# Designing a minibinder against LptC

The target was the LPS export ABC transporter periplasmic protein LptC from Bacteroidales.

Target sequence: MTTLGLVVLSVAFPSCGEKKVETVKVPADPDSVPTMMSRDVMTLISDSGMTRYRVTSSLWLVYDEAESPYWKFPNGLFLEKFDDRFDVEATVECDSATYFKSLKLWRLDGDVFIRNVKNERILTEQMFWDQSRHEVRSDSFVRIERSDRIIEGYGFRSDERLANYVILKPSGIFPVPARRDSLNAGSNENQN

Starting binder: MFEEQMRLYKELIRRELKDIRIKRVIRDYLYINGNLYDAVIFHAESEDGKRVLVFAGELVEEEQ

Computed backbone of the complex, before any changes:
């Protein structure tokens, strides 16, 4: 009668999912396969009700299953920093970016270009922004230009504003001030 | 410091400066943005009389 068919169908429906459970537990290479992808991303970042940053990118990849979870921006990003009047005071752009989530560390790669609040142009091939230390650094060659001066070299470190920086092994060209008792290499000593 | 720094500085001069005359070369300390550098300093003058410093240095002491 129909009783044997129903029992067989009930056994045939156990959602034990042995192969599905196994496939869920074994991603092919979690360090190289993203778990999410978003295109044409624009994000505003605010602090205390004031918009501070705008970040745009054409491609955002999320690797939440990686050994160390990270984000990748293979087409780079463009960051705008705003002052209190919502005017752009600084910009950052690069060819690609990576964010290491557990380290709170950004790595910017390829034609890294920054215009800071002092209207200086900062150029390098690679730059790190360590949010936990509130520090920006690069071990690549860094060139910093303004209309009348150049400083460049290796061993770049800076605050997060990119305005107070040091280069360990610099070379540069500075104008000679009208008064020789004041040498102003990219900063006014009275403007700290 | 001197060999590598001198090579980098010569490259900077060739790349960025035209029609300048080096007037004096000294080794001295420089303060740049509150940091102290041990540097080779070239006092240079363009043909139109503008004076510049060209330098290559190494950090000695950071501002605290």
């Amino acid at each position: 009668m129909t009783t044997l068919g129903l029992v067989v169908l009930s056994v045939a429906f156990p959602s034990c999912g042995e192969k599905k459970v196994e496939t869920v537990k074994v991603p092919a290479d979690p360090d190289s396969v993203p778990t999410m992808m978003s295109r044409d991303v624009m994000t505003l970042i605010s602090d205390s009700g004031m918009t501070r940053y705008r970040v745009t990118s054409s491609l955002w990849l999320v690797y939440d299953e990686a050994e160390s979870p990270y984000w990748k921006f293979p087409n780079g990003l463009f960051l705008e920093k705003f002052d209190d009047r919502f005017d752009v005071e600084a910009t950052v752009e690069c060819d690609s970016a990576t964010y290491f989530k557990s380290l709170k560390l950004w790595r910017l790669d390829g034609d890294v270009f920054i215009r800071n609040v002092k209207n200086e142009r900062i150029l390098t091939e690679q730059m790190f922004w360590d949010q936990s230390r509130h520090e920006v650094r690069s071990d690549s060659f860094v060139r910093i230009e303004r209309s009348d001066r150049i400083i460049e070299g290796y061993g770049f470190r800076s605050d997060e504003r990119l305005a107070n920086y040091v280069i360990l092994k610099p070379s540069g060209i500075f104008p000679v001030p009208a008064r020789r008792d004041s040498l102003n290499a990219g900063s006014n000593e009275n403007q700290n | 410091m001197f060999e590598e720094q001198m090579r980098l500085y010569k490259e900077l001069i060739r790349r960025e400066l035209k029609d300048i005359r080096i007037k004096r070369v000294i080794r001295d300390y420089l303060y740049i943005n509150g940091n102290l550098y041990d540097a080779v300093i070239f006092h240079a003058e363009s043909e139109d009389g503008k004076r510049v410093l060209v330098f290559a240095g190494e950090l000695v002491e950071e501002e605290q």

All structures and outcomes here came from computational prediction, and none was confirmed by experiment.

## Strand 1 and the C-terminal loop

Round 1 tested I32V in the binder's first strand, where Ile32 packed against the target's Phe174. Predicted affinity was essentially unchanged, and the starting design remained the current lead. Valine still reached Phe174, so the extra carbon seemed dispensable.

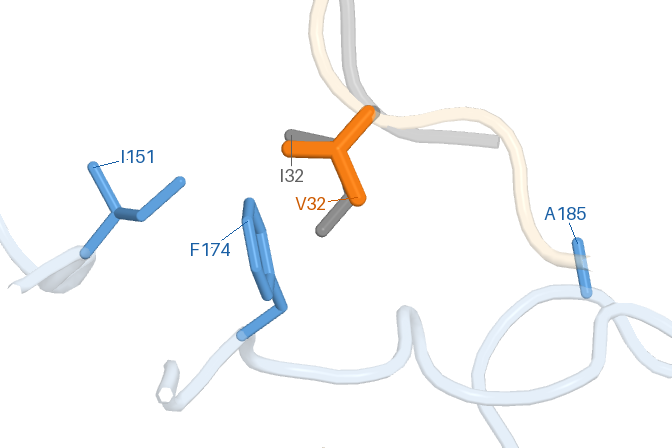
I32V beside target Ile151, Phe174 and Ala185, with the old side chain gray, the new one orange and target residues blue. In every panel, a dashed line is a polar contact in that particular model; the description keeps to bonds found in a majority of the models.

In round 2, E62K reversed the charge of a binder loop residue that formed a salt bridge with the target's Arg157. Predicted affinity fell. The pose shifted, and lysine only grazed target Val166, plausibly because a positive side chain could not pair with arginine.

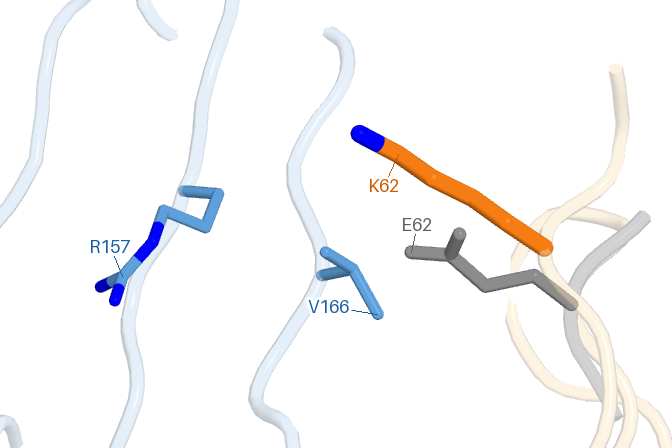
E62K with target Arg157 and Val166.

## Strands 2 and 3

The binder's Tyr37, on strand 2, hydrogen-bonded to the backbone of target Ile167 and rested on Pro170. Round 3 tried Y37L, and predicted affinity dropped sharply. No reliable pose emerged. Leucine had neither the hydroxyl nor the flat ring, and either loss could have mattered.

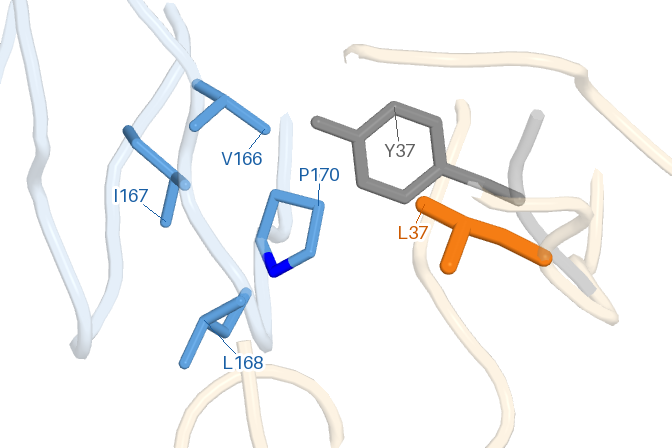
Y37L, laid onto the earlier pose, with target Val166, Ile167, Leu168 and Pro170.

Round 4 made R51W on strand 3, where binder Arg51 paired backbone to backbone with target Val176 and packed against it. The result was a much lower predicted affinity, with no dependable binding arrangement. A rigid indole may have fitted poorly where a flexible, charged chain had lain.

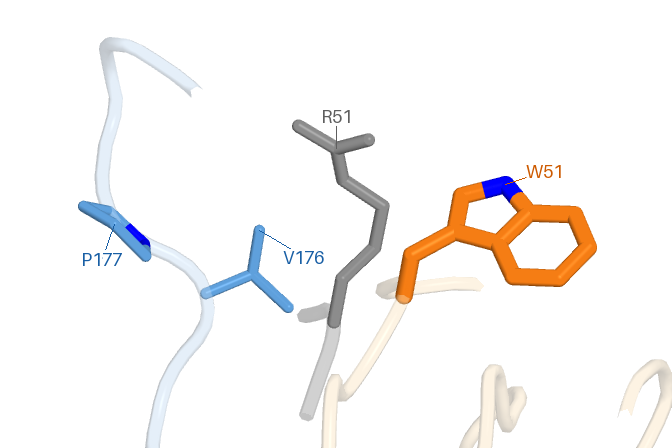
R51W, laid onto the earlier pose, with target Val176 and Pro177.

The binder's Leu53 made a backbone hydrogen bond to target Phe174 and leaned on Val176. With L53A, in round 5, predicted affinity was lower. The backbone bond survived, but alanine did not reach Val176, suggesting that the side chain contributed beyond the strand pairing.

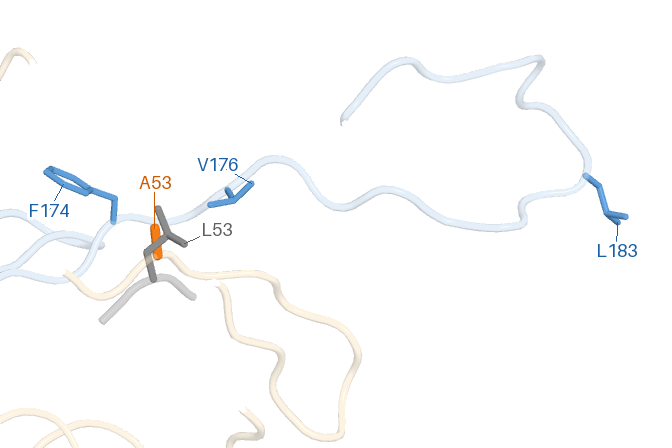
L53A with target Phe174, Val176 and Leu183.

Round 6 introduced F55R. Binder Phe55 sat among the target's Ile151, Pro170, Ser171, Gly172 and Phe174, and its backbone bonded to Gly172. Predicted affinity plunged, and the binder could not be placed with confidence. Burying a charge in this largely nonpolar patch was probably costly.

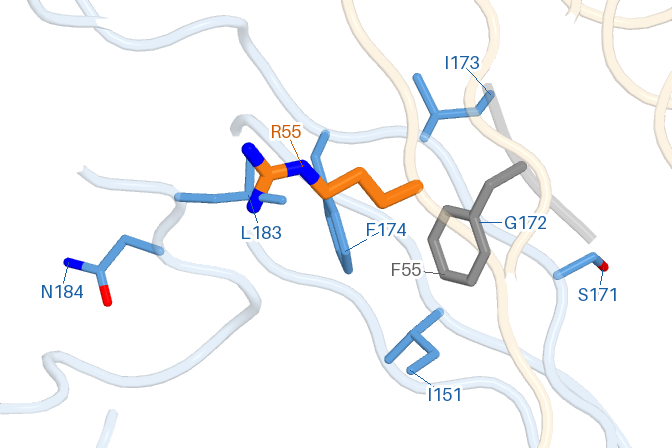
F55R, laid onto the earlier pose, with target residues including Ile151, Gly172 and Phe174.

Farther along strand 3, Leu59 packed on target Val166 and Leu168 and paired with the backbone of the latter. Round 7's mutation, L59R, left predicted affinity far lower. Arginine kept all these contacts, so they did not explain the loss, although a charge may have been unwelcome beside hydrophobic neighbours.

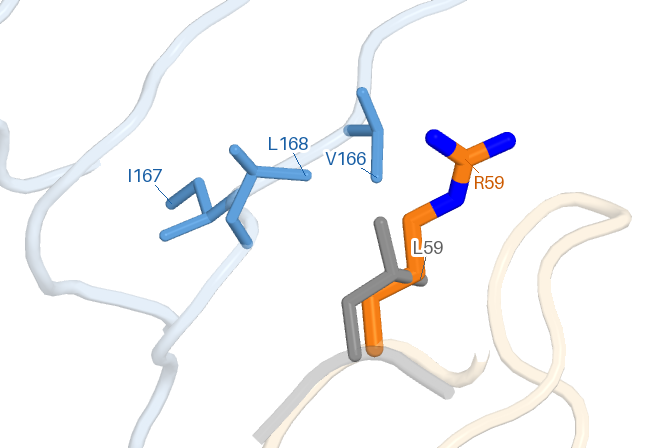
L59R with target Val166, Ile167 and Leu168.

In round 8, Y37F removed just the hydroxyl from the binder tyrosine that touched target Ile167 and Pro170. Predicted affinity declined. The ring stayed on Pro170, but the hydrogen bond vanished, and new packing by the binder's helix did not compensate. Given leucine's larger loss, both ring and hydroxyl appeared useful.

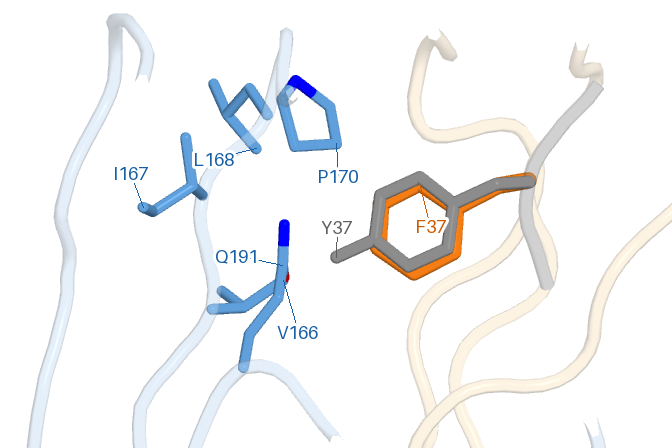
Y37F with target residues including Ile167 and Pro170.

Round 9 tried L53V at the binder leucine next to target Phe174 and Val176. This lowered predicted affinity greatly. Like alanine, valine kept the backbone bond and missed Val176, and binder Val52 also lost touch with target Ile173. Valine branches close to the backbone, which may have disturbed the local fit.

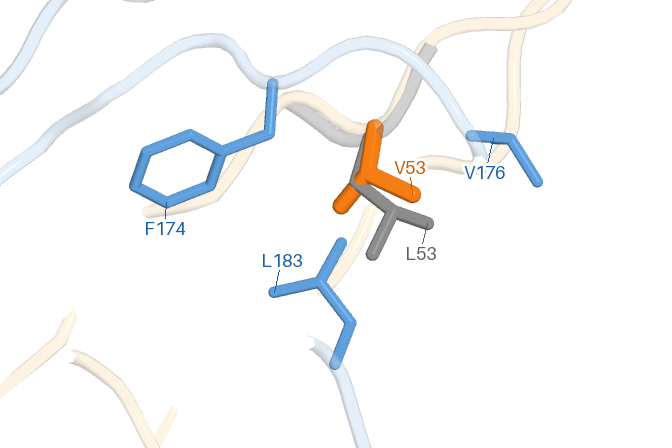
L53V with target Phe174, Val176 and Leu183.

Round 10 enlarged the binder's Val52, which packed on target Ile173, through V52W. Predicted affinity rose, and this design became the current lead. Tryptophan held Ile173 and also reached Pro175, probably covering more nonpolar surface. The gain came even though binder Leu53 no longer packed on target Val176.

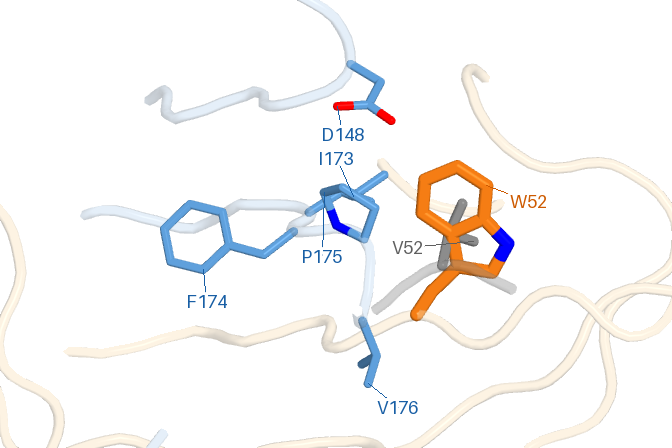
V52W with target residues including Ile173, Phe174 and Pro175.

## The helix and its surroundings

Met6, in the binder's helix, had no persistent contact with the target. Round 11 applied M6E, and the higher predicted affinity made this the current lead. Glutamate made no steady contact either, but binder Gln5 now bonded to the backbone of target Pro170, while binder Leu8 and Leu12 met target Tyr154 and Glu152, respectively. The effect was presumably indirect, through the seating of the helix.

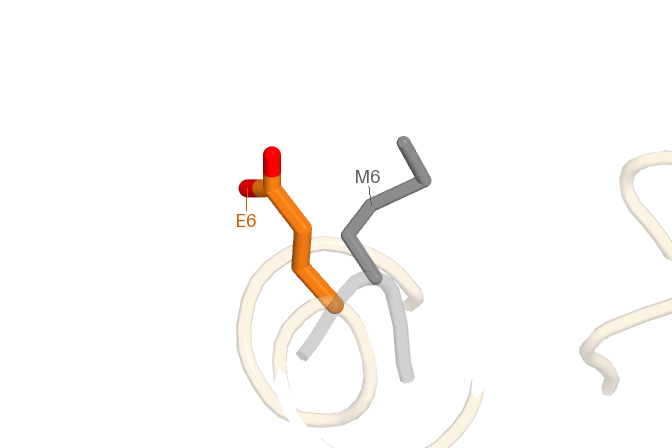
M6E, with no target residue near enough to draw.

Round 12 tested D19E in the loop after the helix, where binder Asp19 lacked any lasting target contact. Predicted affinity went down. Glutamate also stayed clear of the target, so the contacts offered no explanation.

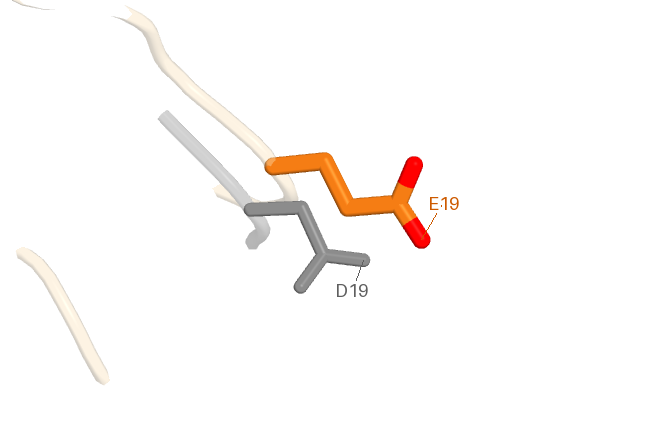
D19E, with no target residue close by.

Back on the neighbouring strand, round 13 made L53Q. In the current lead, Leu53 retained only its backbone bond to target Phe174. Predicted affinity was lower, although glutamine preserved that bond. Considered alongside alanine and valine, this suggested that leucine's shape and nonpolar character mattered beyond contact with target Val176, perhaps for the binder's own packing.

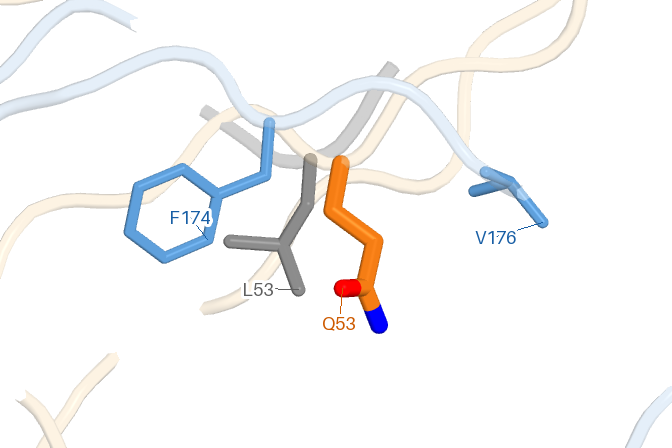
L53Q with target Phe174 and Val176.

The binder's Arg15 formed a salt bridge from the helix to target Glu152, close to the like-charged Arg143. R15K, in round 14, reduced predicted affinity. Lysine remained near Arg143 but lost the bridge, likely keeping the repulsion without the attraction. Binder Asn33 also lost hydrogen bonds to target Lys118 and Ala163.

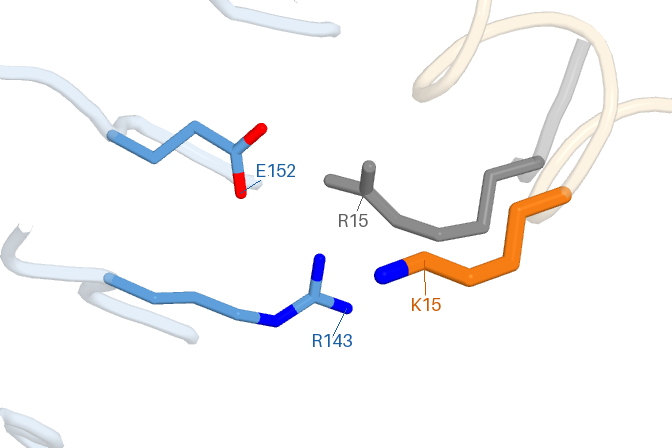
R15K with target Arg143 and Glu152.

Round 15 introduced L17K just past the helix, where binder Leu17 packed on target Ile173. Predicted affinity came out higher, and the mutation joined the current lead. Lysine had no stable target contact, but the helix contacts rearranged: binder Arg7 bridged to target Glu152, despite nearby Arg143, and binder Leu8 left target Tyr154 for Ser171. A solvent-friendly residue here may have let the helix settle more favorably.

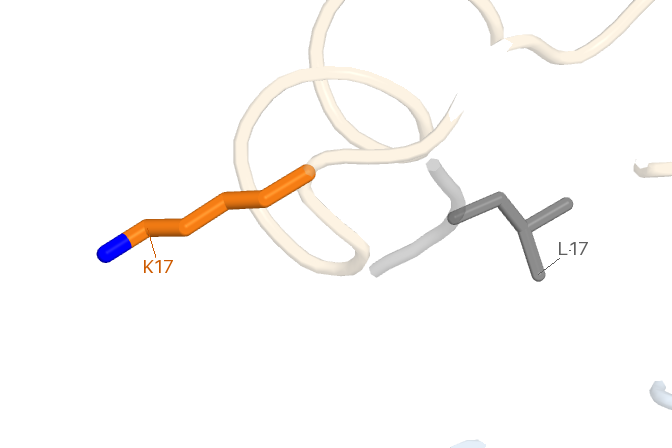
L17K, with the old binder laid onto the new pose and no target residue near enough to draw.

## Loops beside the strands

In round 16, N33L replaced a binder asparagine that hydrogen-bonded to the backbones of target Ala163 and Tyr165. Predicted affinity was far lower. Leucine packed on target Ile151 but could not make those bonds, and the salt bridges from binder Arg7 and Glu11 disappeared too. The polar anchor seemed worth more than added hydrophobic contact.

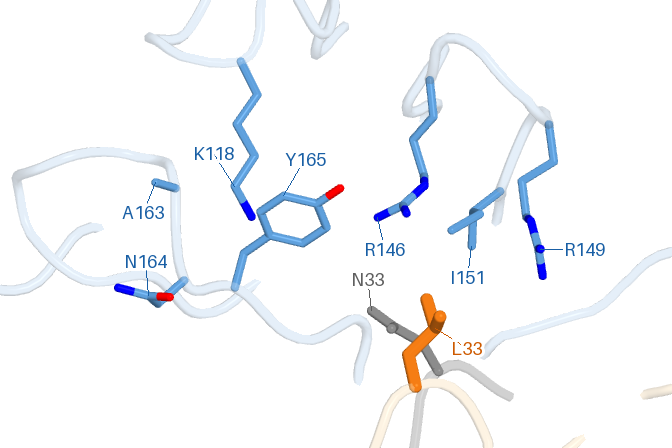
N33L with target residues including Ile151, Ala163 and Tyr165.

Round 17 tested E62M, at a binder glutamate that by then only brushed target Val166. Predicted affinity fell steeply, and no convincing pose was found. So light a contact could not explain this, though the losses with both lysine and methionine suggested that negative charge helped here.

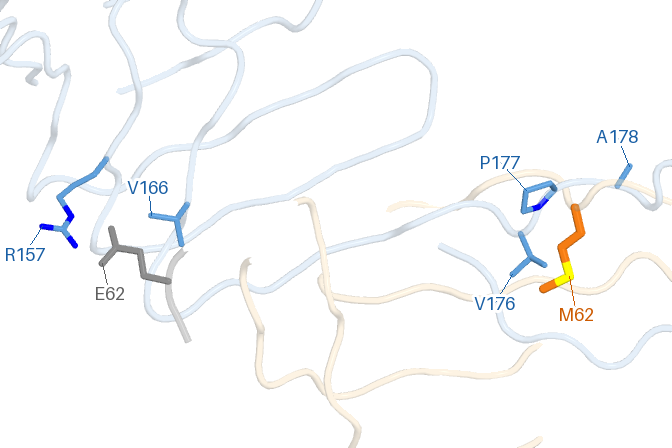
E62M, laid onto the earlier pose, with target residues including Arg157 and Val166.

## What LptC wants from a binder

The best design carried M6E+L17K+V52W. Its predicted affinity was much higher than that of the start, and its interface was modelled with confidence.

Final binder: MFEEQERLYKELIRREKKDIRIKRVIRDYLYINGNLYDAVIFHAESEDGKRWLVFAGELVEEEQ

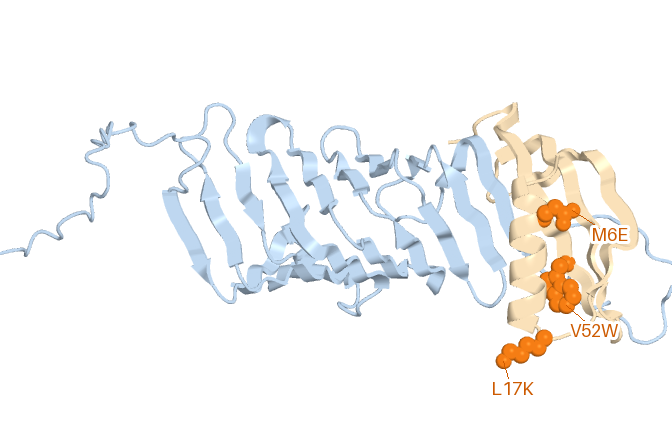
The final complex, with the target pale blue, the binder pale orange and the changed side chains as orange spheres.

The predictions favored a binder strand, from Arg51 to Leu59, paired with the backbone of the target's Leu168 to Val176 stretch. Along it they preferred tryptophan at 52 over target Ile173 and Pro175, leucine at 53, phenylalanine at 55 beside target Pro170 and Phe174, and leucine at 59 against target Val166 and Leu168. Binder position 32 accepted isoleucine or valine.

The favored polar anchors were binder Asn33 and Tyr37, both bonding to target backbone. The helix laid Leu8 and Leu12 on target Ile173, with salt bridges from binder Arg7 to target Glu152 and from binder Glu11 to target Arg143. Arginine was preferred to lysine at binder position 15, and Glu6, Lys17, Asp19 and Glu62 were favored despite little direct contact.

The predictions argued against arginine at binder positions 55 and 59, tryptophan at 51, shorter or polar residues at 53, and removal of the hydrogen-bonding groups at 33 and 37 or the negative charge at 62.